# Nanobody substitutions against a DUF2795 domain-containing protein

Our target was a DUF2795 domain-containing protein from Micromonospora.

Target sequence: MATLVRQATPTSAHPPPTRAEKTLMTVTRTELAVHVEAAFTTGPATRDRILAHAAGSHARPEIIAVLQALPDKPYPTIRNLWYELGHVPIGS

Starting nanobody, numbered sequentially along the chain: EVQLAESGGGLVEPGGSLRLSCAASGRITSNNPLGWGRQAPGKQRELVATIFRGGFTLYVDSVKGRFTISRDNAKNTVYLQMNSLKPEDTAVYYCNAYTLLGGGTLTESWGQGTQVTVSS

Every structure and outcome you will meet here was computed, so nothing said about binding comes from a measurement.

## L106F

Let's begin in the nanobody's CDR3, with L106F. Leu106 made a backbone hydrogen bond with Met25, in a target strand, and rested against Glu62, in a target helix.

The predicted effect was positive, and this candidate became the parent, the design on which further substitutions were made. Phe106 kept both contacts and also reached the target's Val27, Ala65 and Val66. Nearby, the binder's Thr105 gained a hydrogen bond to Thr26, although its Leu100 let go of Ala65 and its Glu108 of Met25. The broader ring probably covered more of the nonpolar surface between strand and helix.

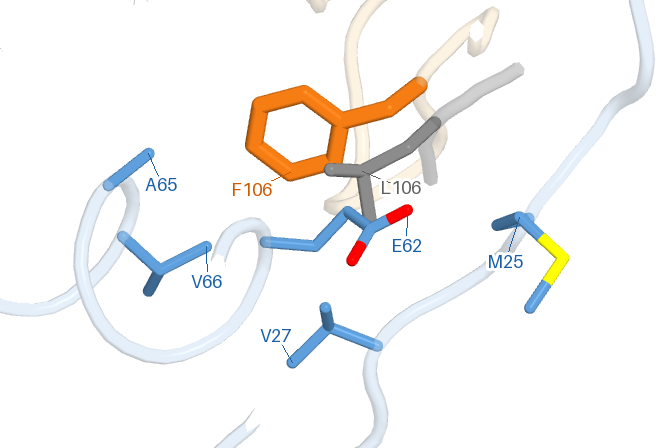
L106F beside target Met25, Val27, Glu62, Ala65 and Val66, with the old side chain in gray, the new one in orange and target residues in blue. Each close-up shows one of several predicted models, with close polar atoms joined by dashes; only those that persist from model to model count as bonds in the text.

## T50F

Now to CDR2 and T50F. In the parent, Thr50 sat against Pro61 of the target helix.

This candidate came out far behind in the prediction. Phe50 still touched Pro61, and the binder even added packing from Phe56 to the target's Leu51 and from Glu108 to Met25. Those contacts did not explain the loss, though a ring may have been too bulky for this spot.

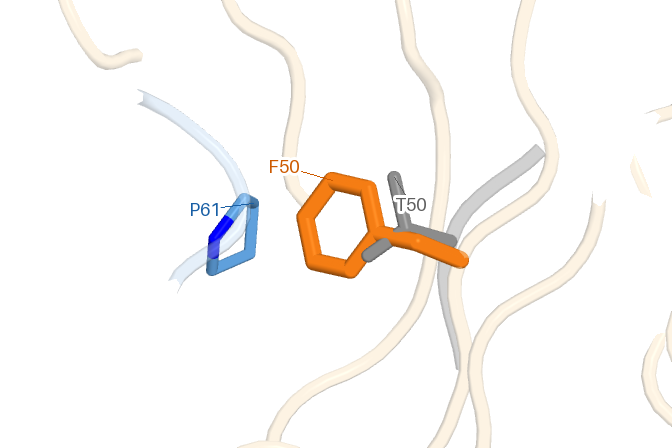
T50F next to the target's Pro61.

## F106Y

F106Y added a hydroxyl to the CDR3 ring that lay against the target's Val27, Glu62, Ala65 and Val66.

The predicted effect was strongly negative, and the nanobody could no longer be placed reliably on the target. Why might so small an addition matter? A buried hydroxyl needs room and a hydrogen-bonding partner, and this site may have lacked either.

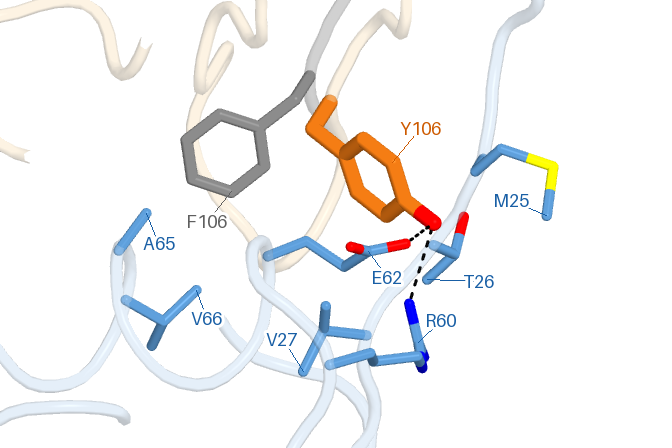
F106Y among target Met25, Thr26, Val27, Arg60, Glu62, Ala65 and Val66.

## T50R

With T50R, a long, positively charged side chain replaced the small CDR2 threonine touching the target's Pro61.

In the prediction, the candidate fell far behind the parent, with no trustworthy arrangement of the complex. Arginine and phenylalanine differ in chemistry, but both are much larger than threonine, so limited space was a plausible common cause.

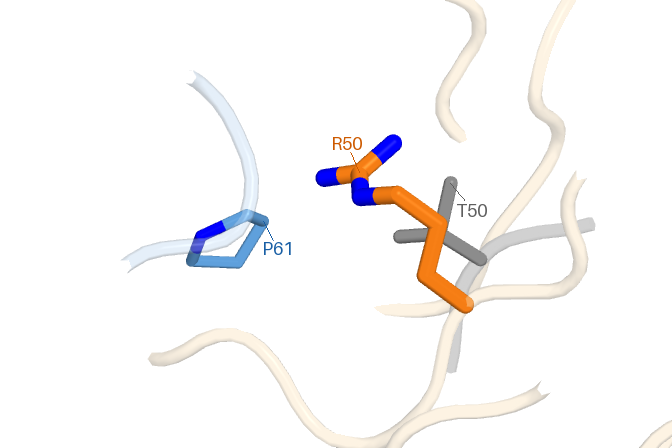
T50R with Pro61 of the target.

## F106I

F106I exchanged the ring for a branched aliphatic side chain. Recall that Phe106 spanned the target's Val27, Glu62, Ala65 and Val66 while its backbone bonded to Met25.

Here the predicted effect was negative. Ile106 kept all of this except Ala65, and the binder's Thr105 lost its hydrogen bond to Thr26. New packing from binder Phe56, Leu100 and Glu108, onto Ala55, Ala65 and Met25 respectively, did not compensate. Like the original leucine, isoleucine seemed suitably hydrophobic but less able to fill the site.

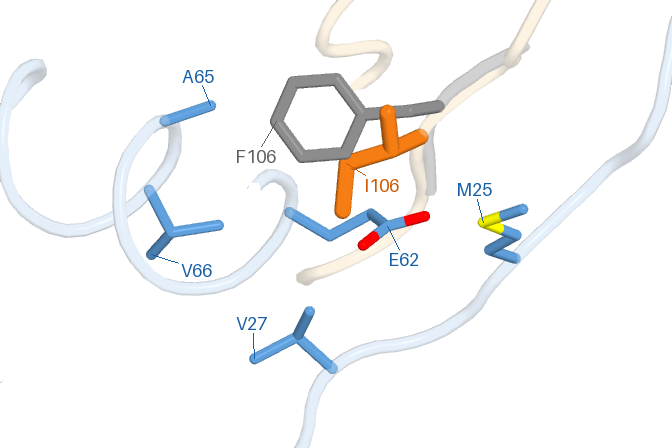
F106I facing target Met25, Val27, Glu62, Ala65 and Val66.

## R53P

Next came R53P in CDR2. Arg53 packed against the target's Gln68 and hydrogen-bonded to it both ways, backbone to side chain and side chain to backbone. It also lay near a like charge, the target's Arg47.

The candidate finished far behind in the prediction, and its position on the target was uncertain. Proline has neither a backbone NH nor a side-chain donor, and it restricts loop shape, so it probably could not maintain the hold on Gln68.

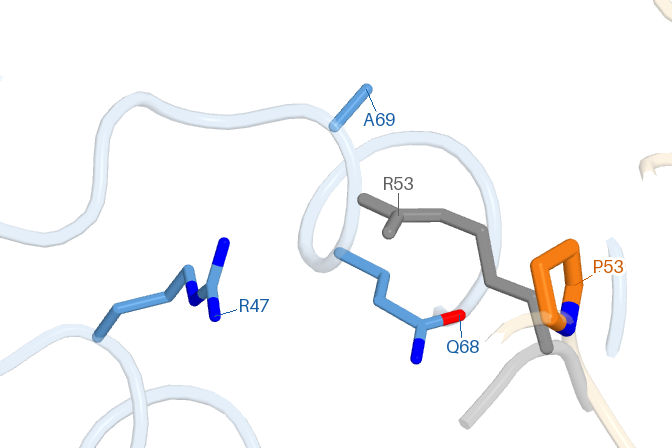
R53P near target Arg47, Gln68 and Ala69.

## R53S

R53S put a short, neutral, polar residue in the same place, where arginine had bonded to the target's Gln68 while sitting close to Arg47.

The predicted effect was sharply negative. Ser53 only grazed Gln68, and the binder's Thr50 lost Pro61, although Glu108 picked up Met25. Together with proline, this suggested that arginine's reach and hydrogen bonds were worth more than any relief from charge repulsion.

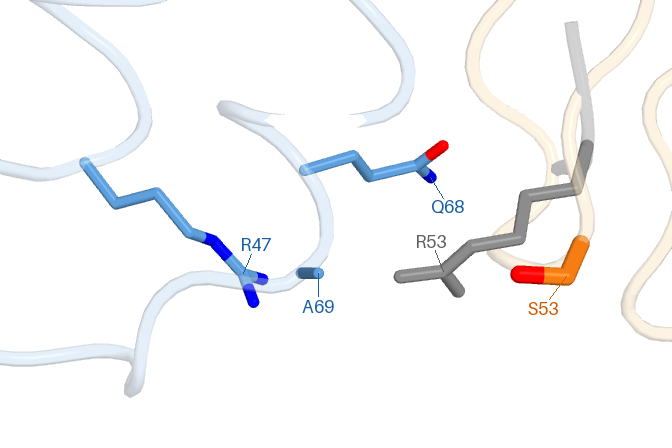
R53S alongside Arg47, Gln68 and Ala69 of the target.

## S109A

Back in CDR3, S109A removed the hydroxyl from a serine that just brushed the target's Ala20, Glu21 and Lys22.

The predicted effect was essentially neutral, and the parent was retained. Ala109 remained in faint contact with Glu21 and Lys22. Apparently the hydroxyl had been contributing little.

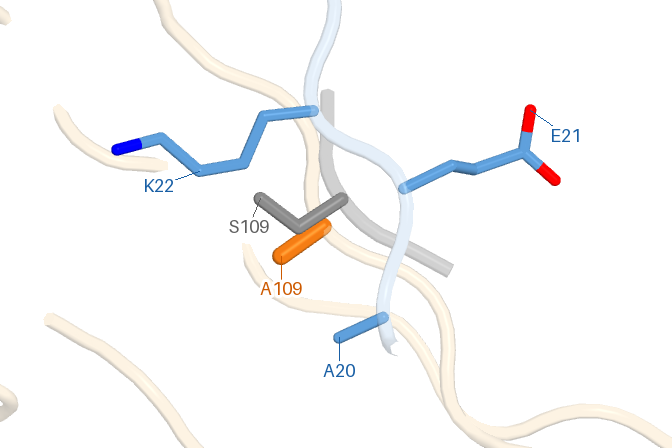
S109A by target Ala20, Glu21 and Lys22.

## F52I

Consider F52I in CDR2. In the starting design, Phe52 had lain across Pro61, Ile64 and Ala65 on the target helix.

This substitution came out far behind in the prediction, leaving no dependable model of the complex. Isoleucine is hydrophobic too, so the likely issue was shape: a short, branched side chain could not cover successive helical turns as the flat ring did.

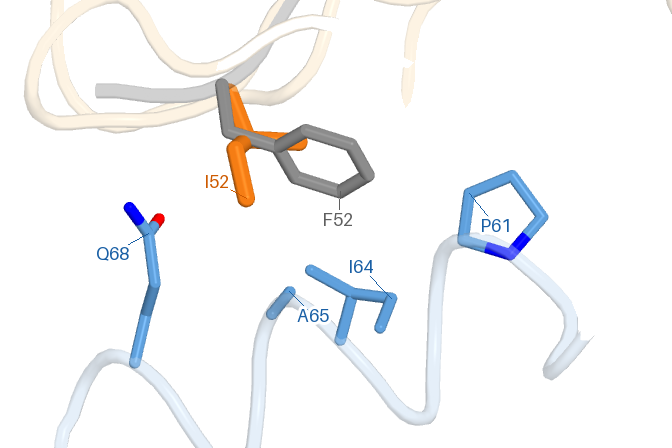
F52I laid onto the parent's pose, with target Pro61, Ile64, Ala65 and Gln68.

## L58Y

L58Y introduced an aromatic ring at CDR2's Leu58, which in the parent touched the target's helical Ala55.

Its predicted effect was heavily negative. With the placement of the nanobody in doubt, there were no new contacts to interpret. Tyrosine may have been too large, or too polar at its tip, for the space beside Ala55.

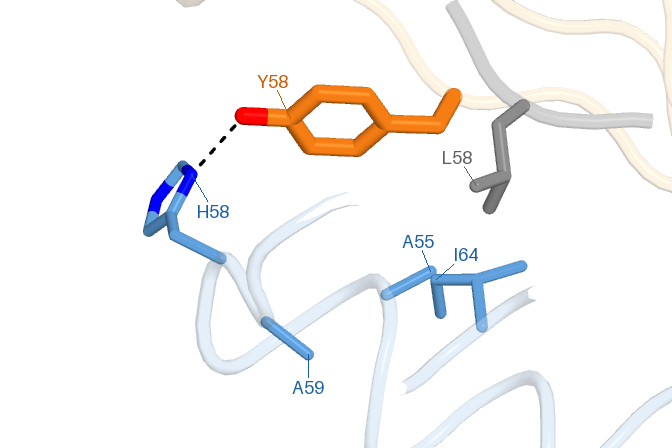
L58Y with target Ala55, His58, Ala59 and Ile64.

## L58D

L58D replaced that same leucine, and its nonpolar contact with the target's Ala55, with a short acidic side chain.

Far behind the parent was where the prediction put it, again without a settled pose. A carboxylate gives up favorable interactions with water when pressed against a methyl group. Both results at this position were consistent with a preference for a medium-sized, nonpolar residue.

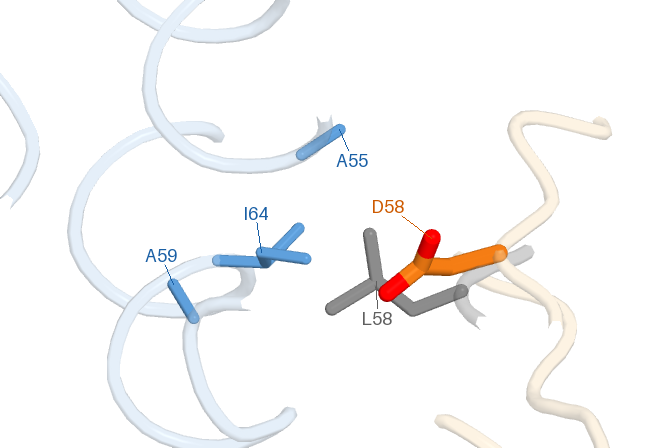
L58D close to target Ala55, Ala59 and Ile64.

## G104A

G104A added a methyl group in CDR3. Gly104 had engaged the target only through a backbone hydrogen bond with Val27.

The candidate came out ahead in the prediction and became the new parent, carrying Phe106 along. Ala104 preserved the hydrogen bond and packed against the target's Val27 and Val88, both in loops. The pose shifted, and the binder's Leu101 came to rest on Leu24. The methyl probably took up unused hydrophobic space, and it may also have steadied the loop, since alanine is less flexible than glycine.

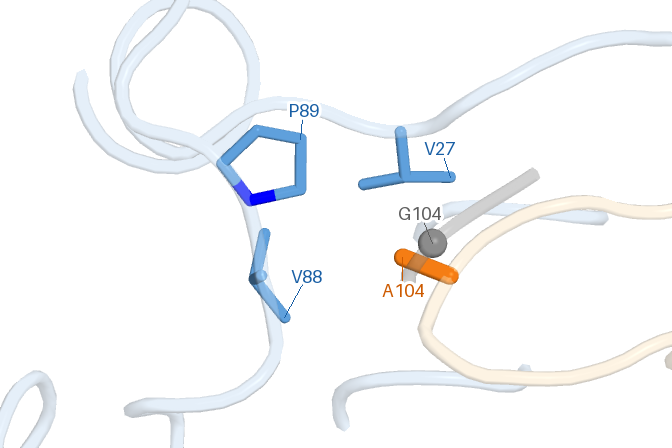
G104A beside target Val27, Val88 and Pro89.

## F106Q

On this parent, F106Q placed an amide where the CDR3 ring met the target's Val27, Glu62, Ala65 and Val66.

The predicted effect was strongly negative, and no convincing pose emerged. Glutamine has reasonable length, but its polar end was presumably a poor match for valine and alanine side chains.

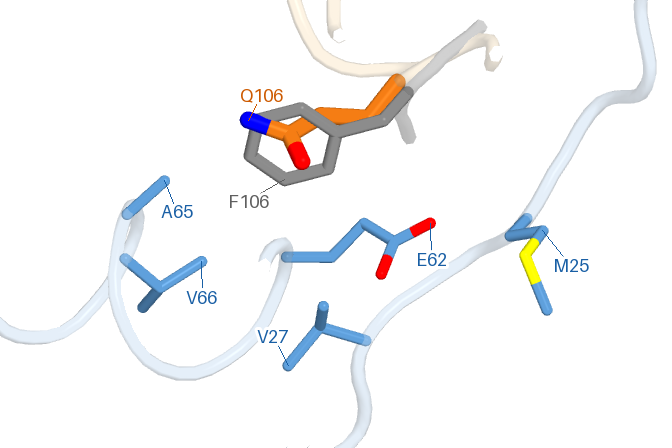
F106Q laid onto the parent's pose, with target Met25, Val27, Glu62, Ala65 and Val66.

## F106S

F106S substituted a small hydroxyl-bearing residue for the phenylalanine that bridged the target's Val27 and the helix around Ala65.

The prediction left this candidate a long way behind, with the docking unresolved. Serine could in principle still make the backbone bond to Met25, so the likelier problem was the missing hydrophobic bulk.

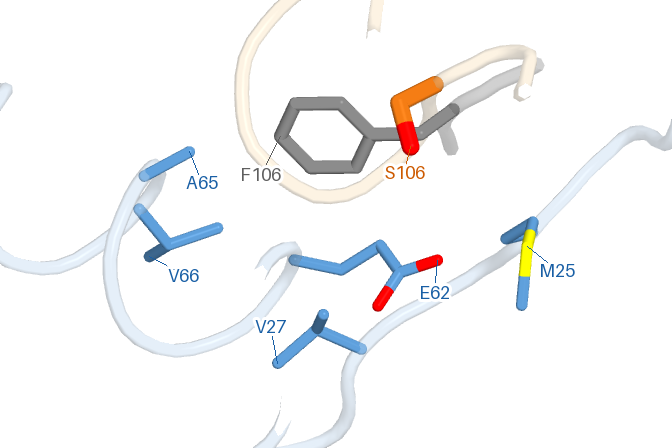
F106S opposite target Met25, Val27, Glu62, Ala65 and Val66.

## E108T

Now look at E108T, further along CDR3. Glu108 hydrogen-bonded to the target's Thr23 through both backbone and side chain, but sat near the similarly charged Glu62.

The predicted effect was about neutral, so Glu108 stayed. Thr108 kept the backbone bond, lost the side-chain bond to Thr23, and formed one with Glu62 in place of the charge repulsion. These changes may have canceled out, or the backbone pairing may simply have mattered most here.

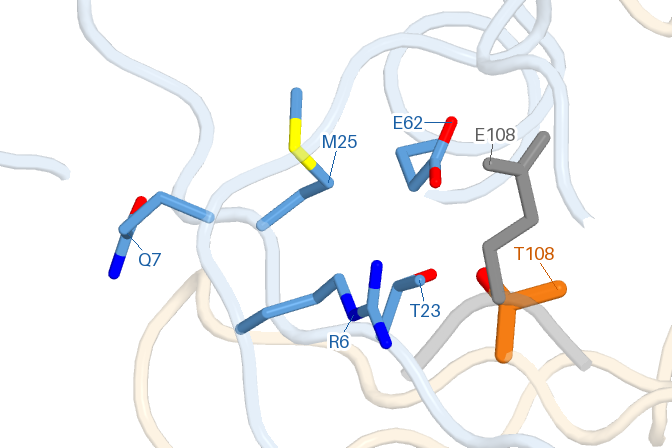
E108T with target Arg6, Gln7, Thr23, Met25 and Glu62.

## F106T

F106T brought a branched side chain with both a methyl and a hydroxyl to the site where Phe106 packed on the target's Val27, Glu62, Ala65 and Val66.

It trailed the parent by a wide margin in the prediction, and the binding arrangement was unclear. Branched isoleucine had at least held a pose. Threonine, being smaller and more polar, probably covered too little of the patch.

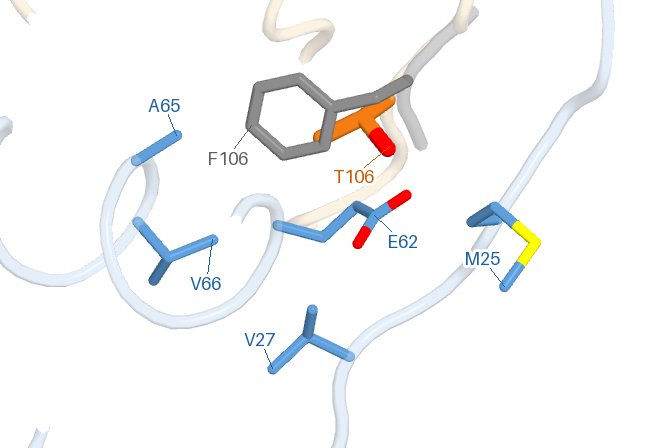
F106T amid target Met25, Val27, Glu62, Ala65 and Val66.

## F106G

F106G removed the side chain that touched the target's Val27 and helix, leaving only the backbone that had paired with Met25.

The predicted effect was deeply negative, with no reliable placement of the nanobody. Glycine would likely leave a gap and loosen the loop, in keeping with a site that depended on nonpolar filling.

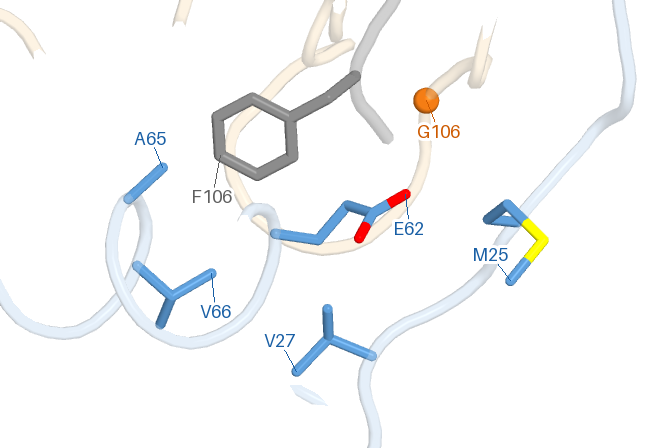
F106G against target Met25, Val27, Glu62, Ala65 and Val66.

## What the predictions favored

So where did we end up? The best design combined L106F and G104A. It came out far ahead of the starting nanobody in the prediction, with a confidently modelled interface.

Final sequence: EVQLAESGGGLVEPGGSLRLSCAASGRITSNNPLGWGRQAPGKQRELVATIFRGGFTLYVDSVKGRFTISRDNAKNTVYLQMNSLKPEDTAVYYCNAYTLLGGATFTESWGQGTQVTVSS

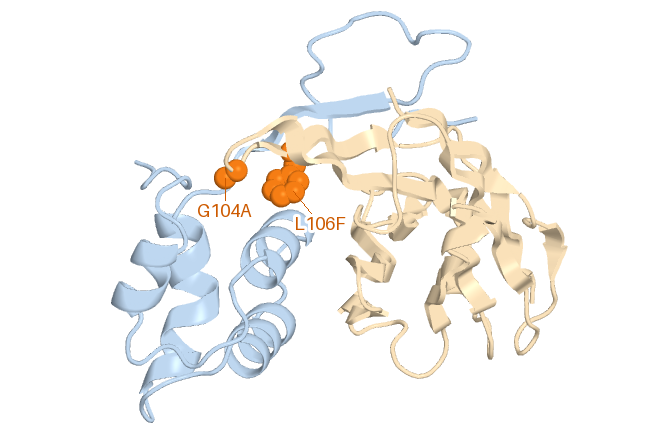
The final complex, with the target in pale blue, the binder in pale orange and the substituted side chains, Ala104 and Phe106, as orange spheres.

Take away two surfaces. On the first, CDR3 and the adjoining framework ran along the target's strand, with the backbones of binder residues 104, 106, 108 and 110 bonding to Val27, Met25, Thr23 and Glu21. The predictions favored keeping that pairing and adding well-fitted nonpolar side chains: alanine at 104, against Val27 and Val88, and above all phenylalanine at 106, between strand and helix. Leucine and isoleucine did less well at 106, and tyrosine, glutamine, serine, threonine and glycine did far worse. Positions 108 and 109 each tolerated the one alternative tried.

On the second, CDR2 covered the target's helical surface. Here the predictions favored a compact threonine at binder position 50 against Pro61, an aromatic ring at 52 over Pro61 and Ile64, a long arginine at 53 bonding to Gln68, and a leucine at 58 on Ala55. Binder Leu47, Phe56 and Tyr98 added packing, while Arg45 paired with the target's Glu21 and Asp61 with its His58, though none of these was varied.

For predicted binding to this target, the things to avoid were extra bulk at 50, loss of the ring at 52, shortening at 53, a large ring or an acid at 58, and anything small or polar at 106.